# Reshaping a nanobody against a bacterial sulfur relay protein

The target is a bacterial sulfur relay protein of the TusE/DsrC/DsvC family.

Target sequence: MAIELDGQTIRTNHDGYVLDRDKWTPALAEVLARLDGIELTEEHWQVILYLRDFYKEYGISPNVRVMLKHMREQWGDERVDRDHLYDLFPKGPAFQGTKYAGLPKPHACVDG

Starting nanobody, numbered sequentially along the chain: EVQLVESGGGLVQAGGSLRLSCVASGITISSRQLAWYRQPPGNERDWVATIDEEYAYYADSVKGRFTVSRDNAKNTLYLQMNSLEPEDTATYYCWDNRDRIWGQGTLVTVSS

Every structure and every effect on binding described here was computed, not measured.

## CDR2 and the flanking loops

The first step, Y57F/N97Q, came out far behind in the prediction against the baseline, the best design so far and here the starting nanobody. Binder Y57 in CDR2 had rested against target P26, W45 and L49, while N97 in CDR3 had hydrogen-bonded to target D53 and H70. The variant, with one hydroxyl removed and one amide lengthened, could not be placed reliably, and either change might have been responsible.

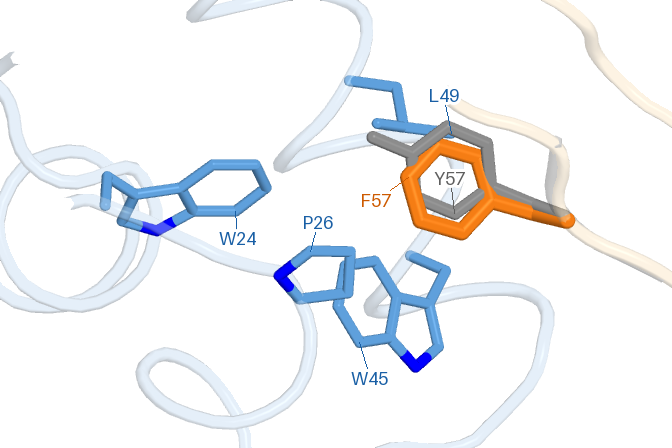
Y57F laid onto the earlier pose by target W24, P26, W45 and L49, with the old side chain gray, the new one orange and target residues blue. Dashes in these pictures mark polar contacts in a single prediction; the description keeps to bonds found in a majority of the models.

With E53D/Y57F, predicted binding was essentially unchanged and the baseline stayed. Binder F57 kept all three hydrophobic partners. Binder D53 retained the salt bridge to target K56 and added one to R52, while the neighboring binder D52 engaged target L49 and R52. Since phenylalanine was tolerated here, N97Q became the likelier cause of the previous result.

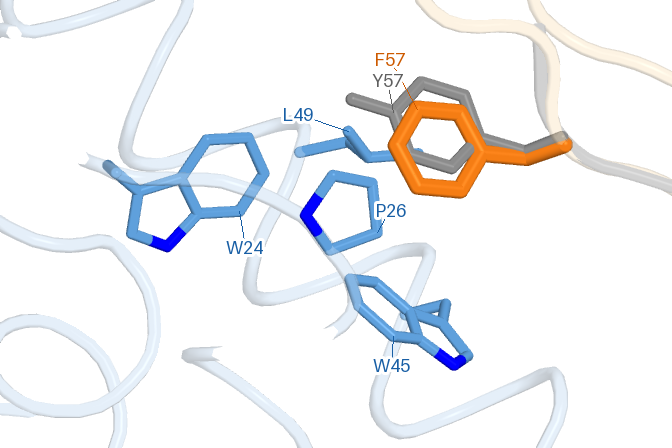
Y57F beside target W24, P26, W45 and L49.

E53P was predicted to impair binding severely. Proline removed the charge that had paired with target K56, and no dependable complex emerged. It also restricts the backbone, so it may have distorted CDR2.

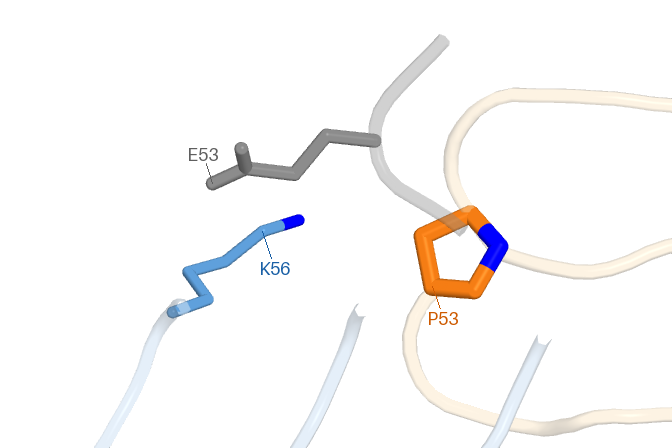
E53P and target K56.

Predicted affinity was far lower for S31D/D52W. In the baseline, binder S31 had no consistent partner and D52 only grazed target L49. The variant's placement was uncertain: tryptophan may have been too bulky, or the new CDR1 aspartate may have been repelled by nearby target acids.

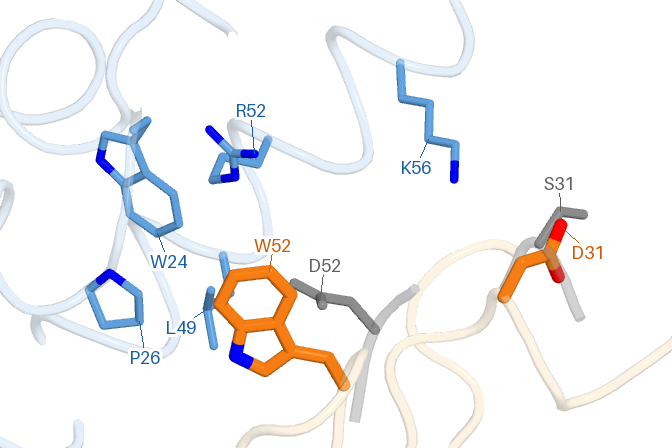
S31D/D52W with target W24, P26, L49, R52 and K56.

The next step, A59R, gave much weaker predicted binding. Binder A59 had just brushed target E42, so arginine might seem to offer a salt bridge. The model found no convincing arrangement, however, perhaps because there was too little room for a long side chain.

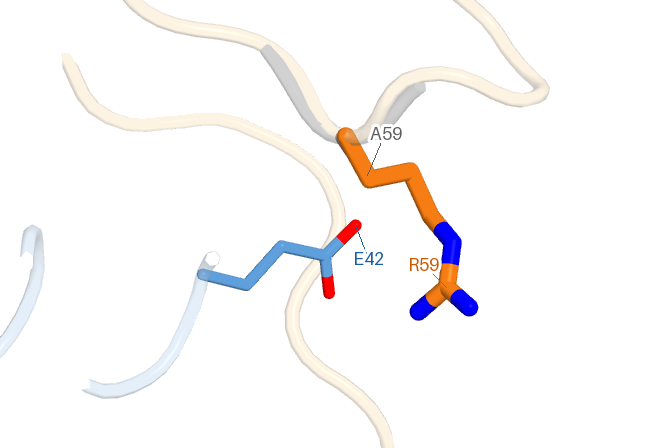
A59R overlaid on the earlier pose near target E42.

Y55L came out well behind the baseline in the prediction. The binder's tyrosine had lain against target W24 and P26, where a flat ring suits the rings of tryptophan and proline. The leucine variant had no trustworthy binding geometry, leaving it unclear whether those contacts explained the drop.

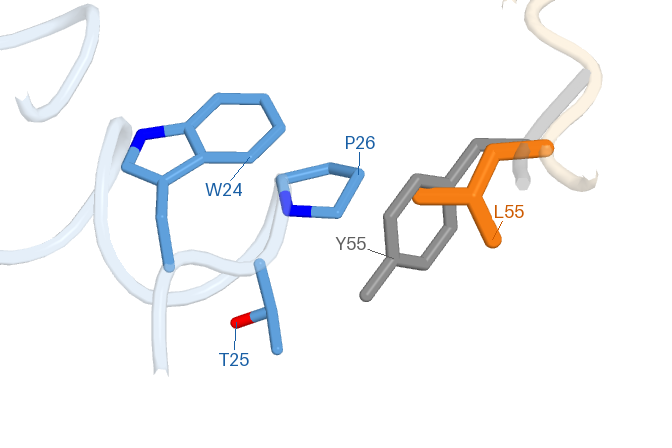
Y55L superimposed on the earlier pose by target W24, T25 and P26.

## Around the target's L49 and D53

Q33N/Y57F was predicted to improve binding, and both changes entered the baseline. Binder Q33 in CDR1 had hydrogen-bonded to the backbone of target L49 and leaned against L49 and D53. The shorter asparagine kept that bond and the D53 contact, gave up the packing with L49, and gained a backbone hydrogen bond with target D53.

Binder F57 still covered target P26, W45 and L49. Elsewhere, binder D52 engaged target L49 and R52, and binder R45 formed a backbone hydrogen bond with target R79. A shorter amide may have let the surfaces settle together, though neither change was tested alone.

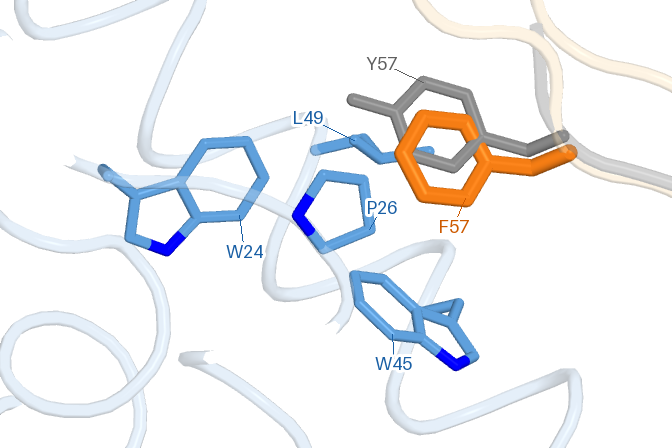
Y57F among target W24, P26, W45 and L49.

S31G left predicted affinity about level and was not adopted. Binder S31 had by now formed a backbone hydrogen bond with target K56, whereas glycine only skimmed target D53 and K56. The new contacts of binder R45 and D52 also disappeared, suggesting that they were not individually decisive.

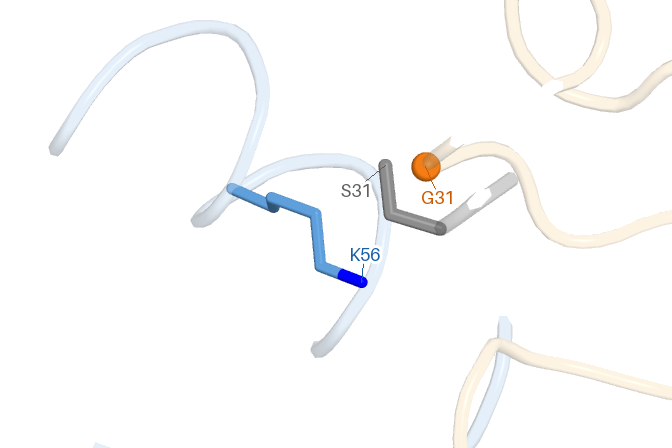
S31G next to target K56.

For R32K, predicted binding was much weaker. Binder R32 had made only glancing contact with target D53, and lysine preserved the charge, yet the complex could no longer be modelled reliably. The contacts do not explain this.

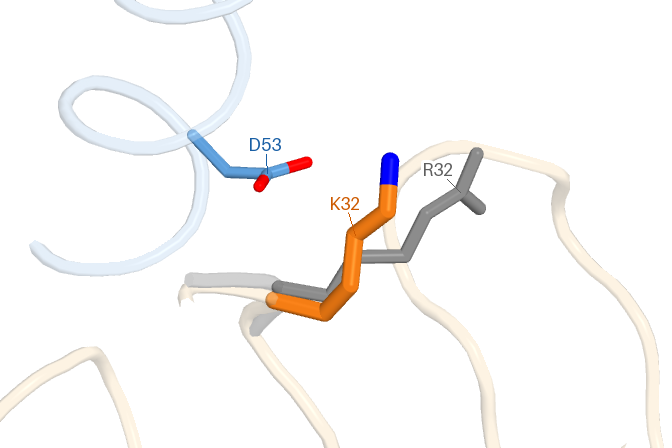
R32K laid onto the earlier pose near target D53.

## The hydrophobic patch and the neighboring helix

Y55F/A59Y came out far behind in the prediction, with no credible placement on the target. Phenylalanine kept the ring that had met target W24 and P26 but dropped its hydroxyl, while tyrosine added bulk beside target E42. Crowding at binder position 59 would fit the arginine result, although the two changes could not be separated.

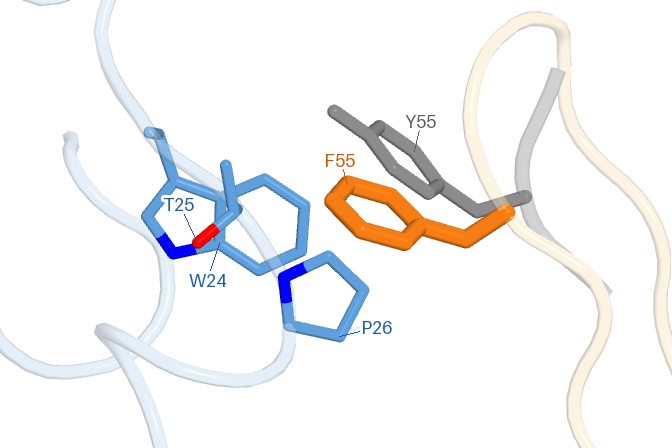
Y55F overlaid on the earlier pose by target W24, T25 and P26.

Predicted affinity fell sharply with F57N. The binder's ring had spanned target P26, W45 and L49, and a small polar amide is a poor match for so greasy a surface. No firm model of the complex resulted, consistent with this patch serving as an anchor.

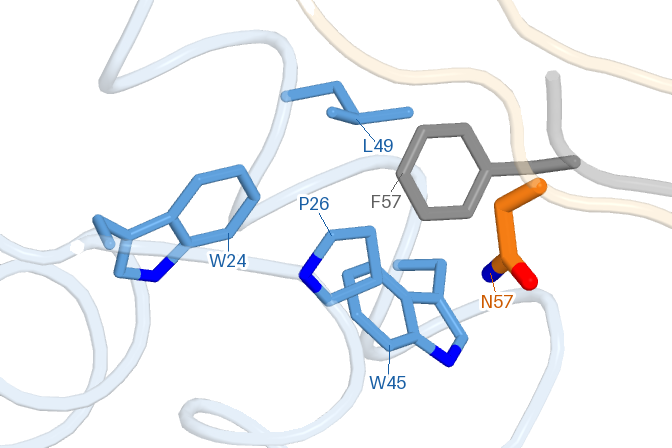
F57N with target W24, P26, W45 and L49.

The T28D/N33E step was predicted to impair binding heavily. Binder T28 had no lasting target contact, but N33 had hydrogen-bonded with target L49 and D53. Glutamate lacks the amide's hydrogen-bond donor and would put negative charge beside that aspartate. This is a plausible cause, but the variant's position was unresolved and T28D may have contributed.

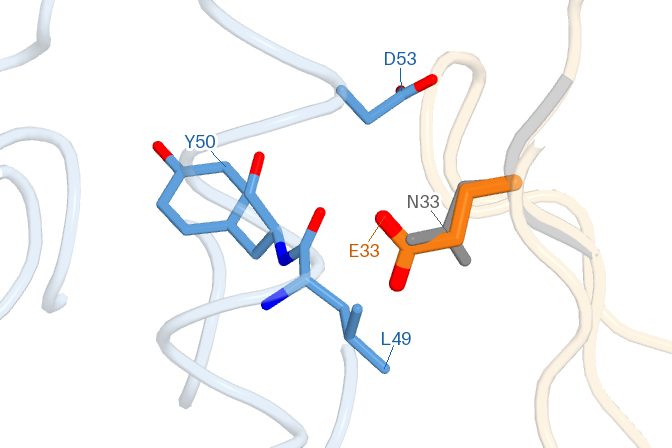
N33E superimposed on the earlier pose by target L49, Y50 and D53.

Y55L, now made on the Q33N/Y57F baseline, left predicted binding about the same and was not kept. Leucine held on to target P26 but lost W24. Binder W95 picked up target E73, while binder D52 lost L49 and R52 on the target and binder E53 lost its bridge to R52. The same change had been very costly earlier, so the need for a ring here seems to depend on the surrounding design.

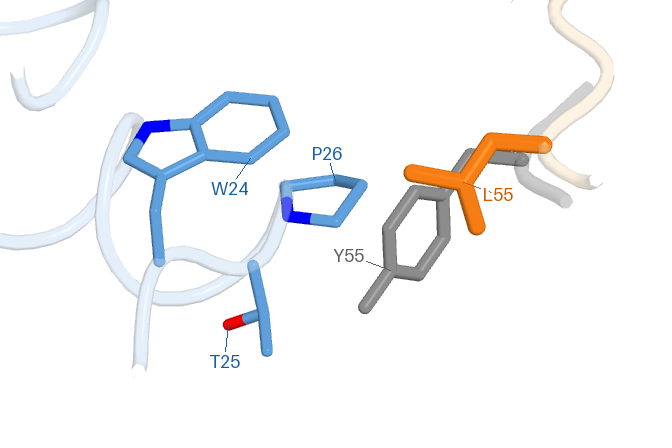
Y55L beside target W24, T25 and P26.

## The charged contacts of CDR3 and CDR2

W95Y/R98H gave far lower predicted affinity. Tyrosine at binder position 95 still met target Q74, as tryptophan had. Binder R98 had formed salt bridges with target D53 and E57, and histidine, shorter and mostly uncharged, replaced them with hydrogen bonds while staying against E57. Losing the charge pairs is the most apparent explanation, though the smaller ring at 95 could also have mattered.

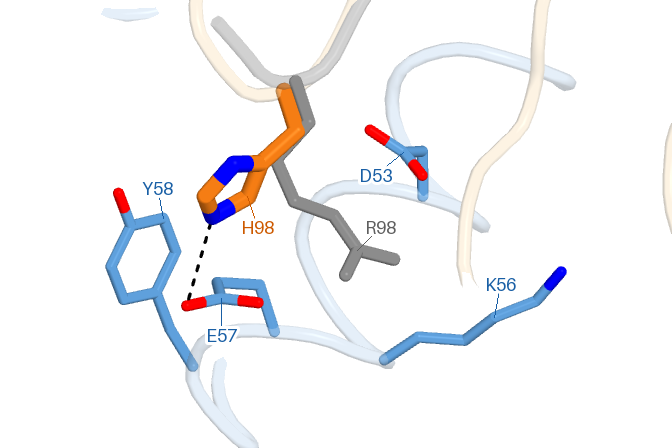
R98H with target D53, K56, E57 and Y58.

With E53W/R100L, predicted binding was much weaker. Binder W53 still lay against target K56, and L100 against target H70 and E73, but the salt bridges to target R52, K56 and E73 were gone. Binder R45 also lost its bond to target R79, and N97 its contact with target Y50. Nonpolar contact apparently could not replace charge pairing at one or both sites.

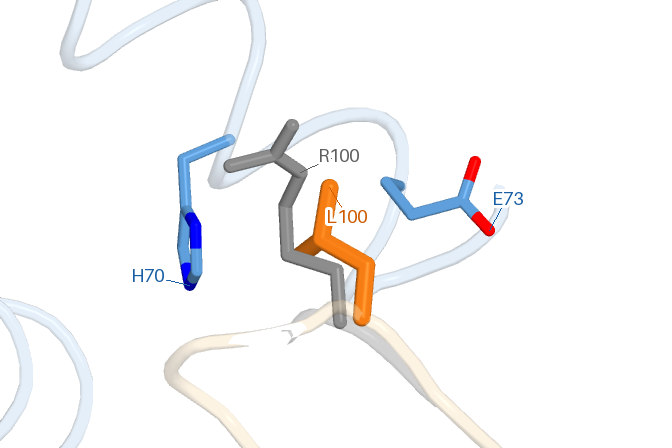
R100L against target H70 and E73.

E53D on its own came out ahead in the prediction and joined the baseline. Aspartate kept both salt bridges to target R52 and K56, giving up only the glutamate's packing against K56. A shorter side chain has less flexibility to lose on binding, which might help, but the contacts show no obvious gain. The benefit may depend on context, since E53D/Y57F had made little difference to the starting design.

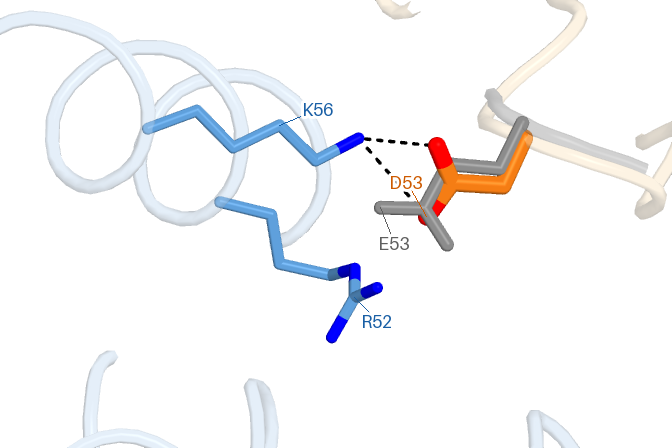
E53D facing target R52 and K56.

S31H/R100K was predicted to impair binding greatly, and its orientation on the target was uncertain. Binder S31 had lightly touched target D53 and K56, while R100 had lain along target H70 and E73 and formed a salt bridge with the latter. Lysine keeps the charge but lacks arginine's flat, multi-donor tip, and histidine adds bulk in CDR1. Either could account for the loss.

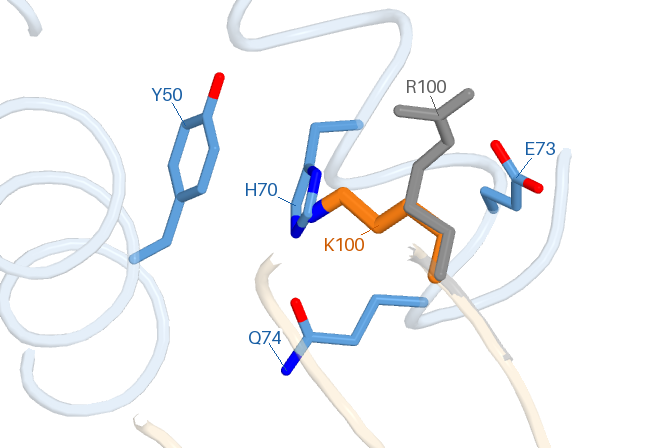
R100K laid onto the earlier pose by target Y50, H70, E73 and Q74.

## CDR2 beside the target's P26 and E42

Predicted affinity was far lower after Y55D. Aspartate at this binder position still reached target P26 but no longer W24. Leucine had lost the same contact at little cost on the previous baseline, so the additional problem may have been placing a charge against a nonpolar surface.

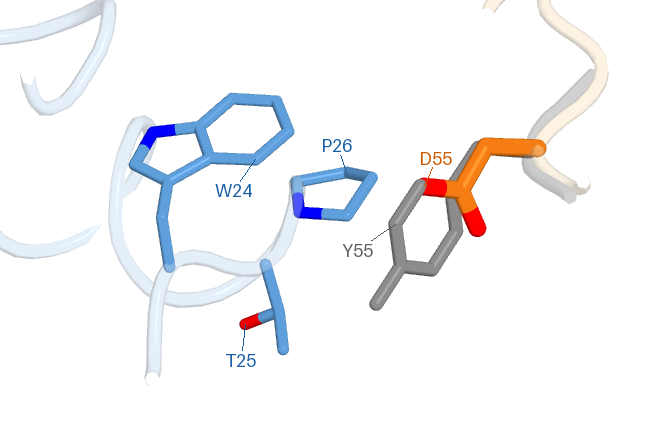
Y55D near target W24, T25 and P26.

A59L came out behind in the prediction. Like the binder's alanine, leucine only brushed target E42, so the extra bulk bought no new interaction. The contacts show no clear cause, but every variant with a larger residue here fared worse, hinting at limited room.

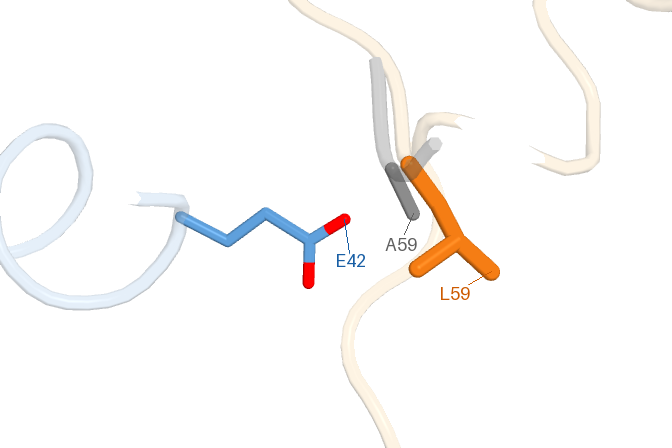
A59L beside target E42.

## What this target wants from a binder

The best design overall was Q33N/E53D/Y57F, with much stronger predicted binding than the starting nanobody and a confidently modelled interface.

Final sequence: EVQLVESGGGLVQAGGSLRLSCVASGITISSRNLAWYRQPPGNERDWVATIDDEYAFYADSVKGRFTVSRDNAKNTLYLQMNSLEPEDTATYYCWDNRDRIWGQGTLVTVSS

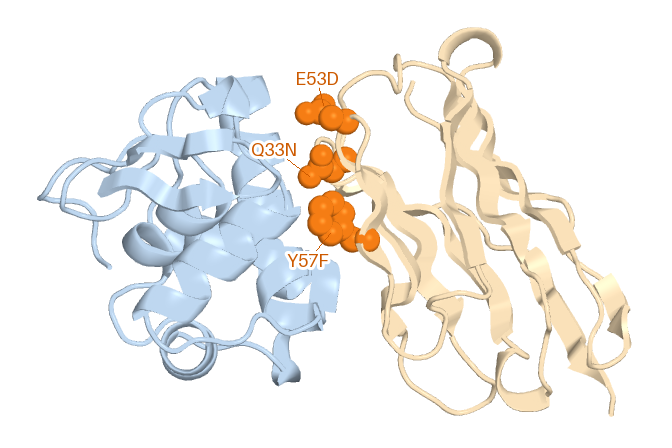
The final complex, with the target pale blue, the binder pale orange and the side chains that differ from the start as orange spheres.

The predictions favor an aromatic anchor at binder position 57, covering target P26, W45 and L49, with no need for a hydroxyl. Beside it, tyrosine at 55 is the safest match for target W24 and P26, as leucine was tolerated in only one of two backgrounds.

Around that patch, they favor complementary charges. Binder D52 and D53 paired with target R52 and K56, binder R98 with target D53 and E57, and binder R100 with target E73. Short, neutral amides suited the space between: binder N33 hydrogen-bonded with target L49 and D53, and binder N97 with target D53 and H70. The evidence for positions 33, 52, 97, 98 and 100 came only from paired changes, so it is less certain.

The framework also contributed in the final model, although these residues were never varied. Binder Y37 hydrogen-bonded to target Q46 and Q74, W47 rested against target E42 and Q46, and E44 formed a salt bridge with target R79. From CDR3, W95 added contact with target Q74.

The predictions argue against a small polar residue at binder position 57, an acid at 55, proline at 53, anything bulky at 59 and, more tentatively, an acid at 33 or the loss of the CDR3 arginines. Even the conservative R32K was costly, so a residue with little target contact was not necessarily free to change.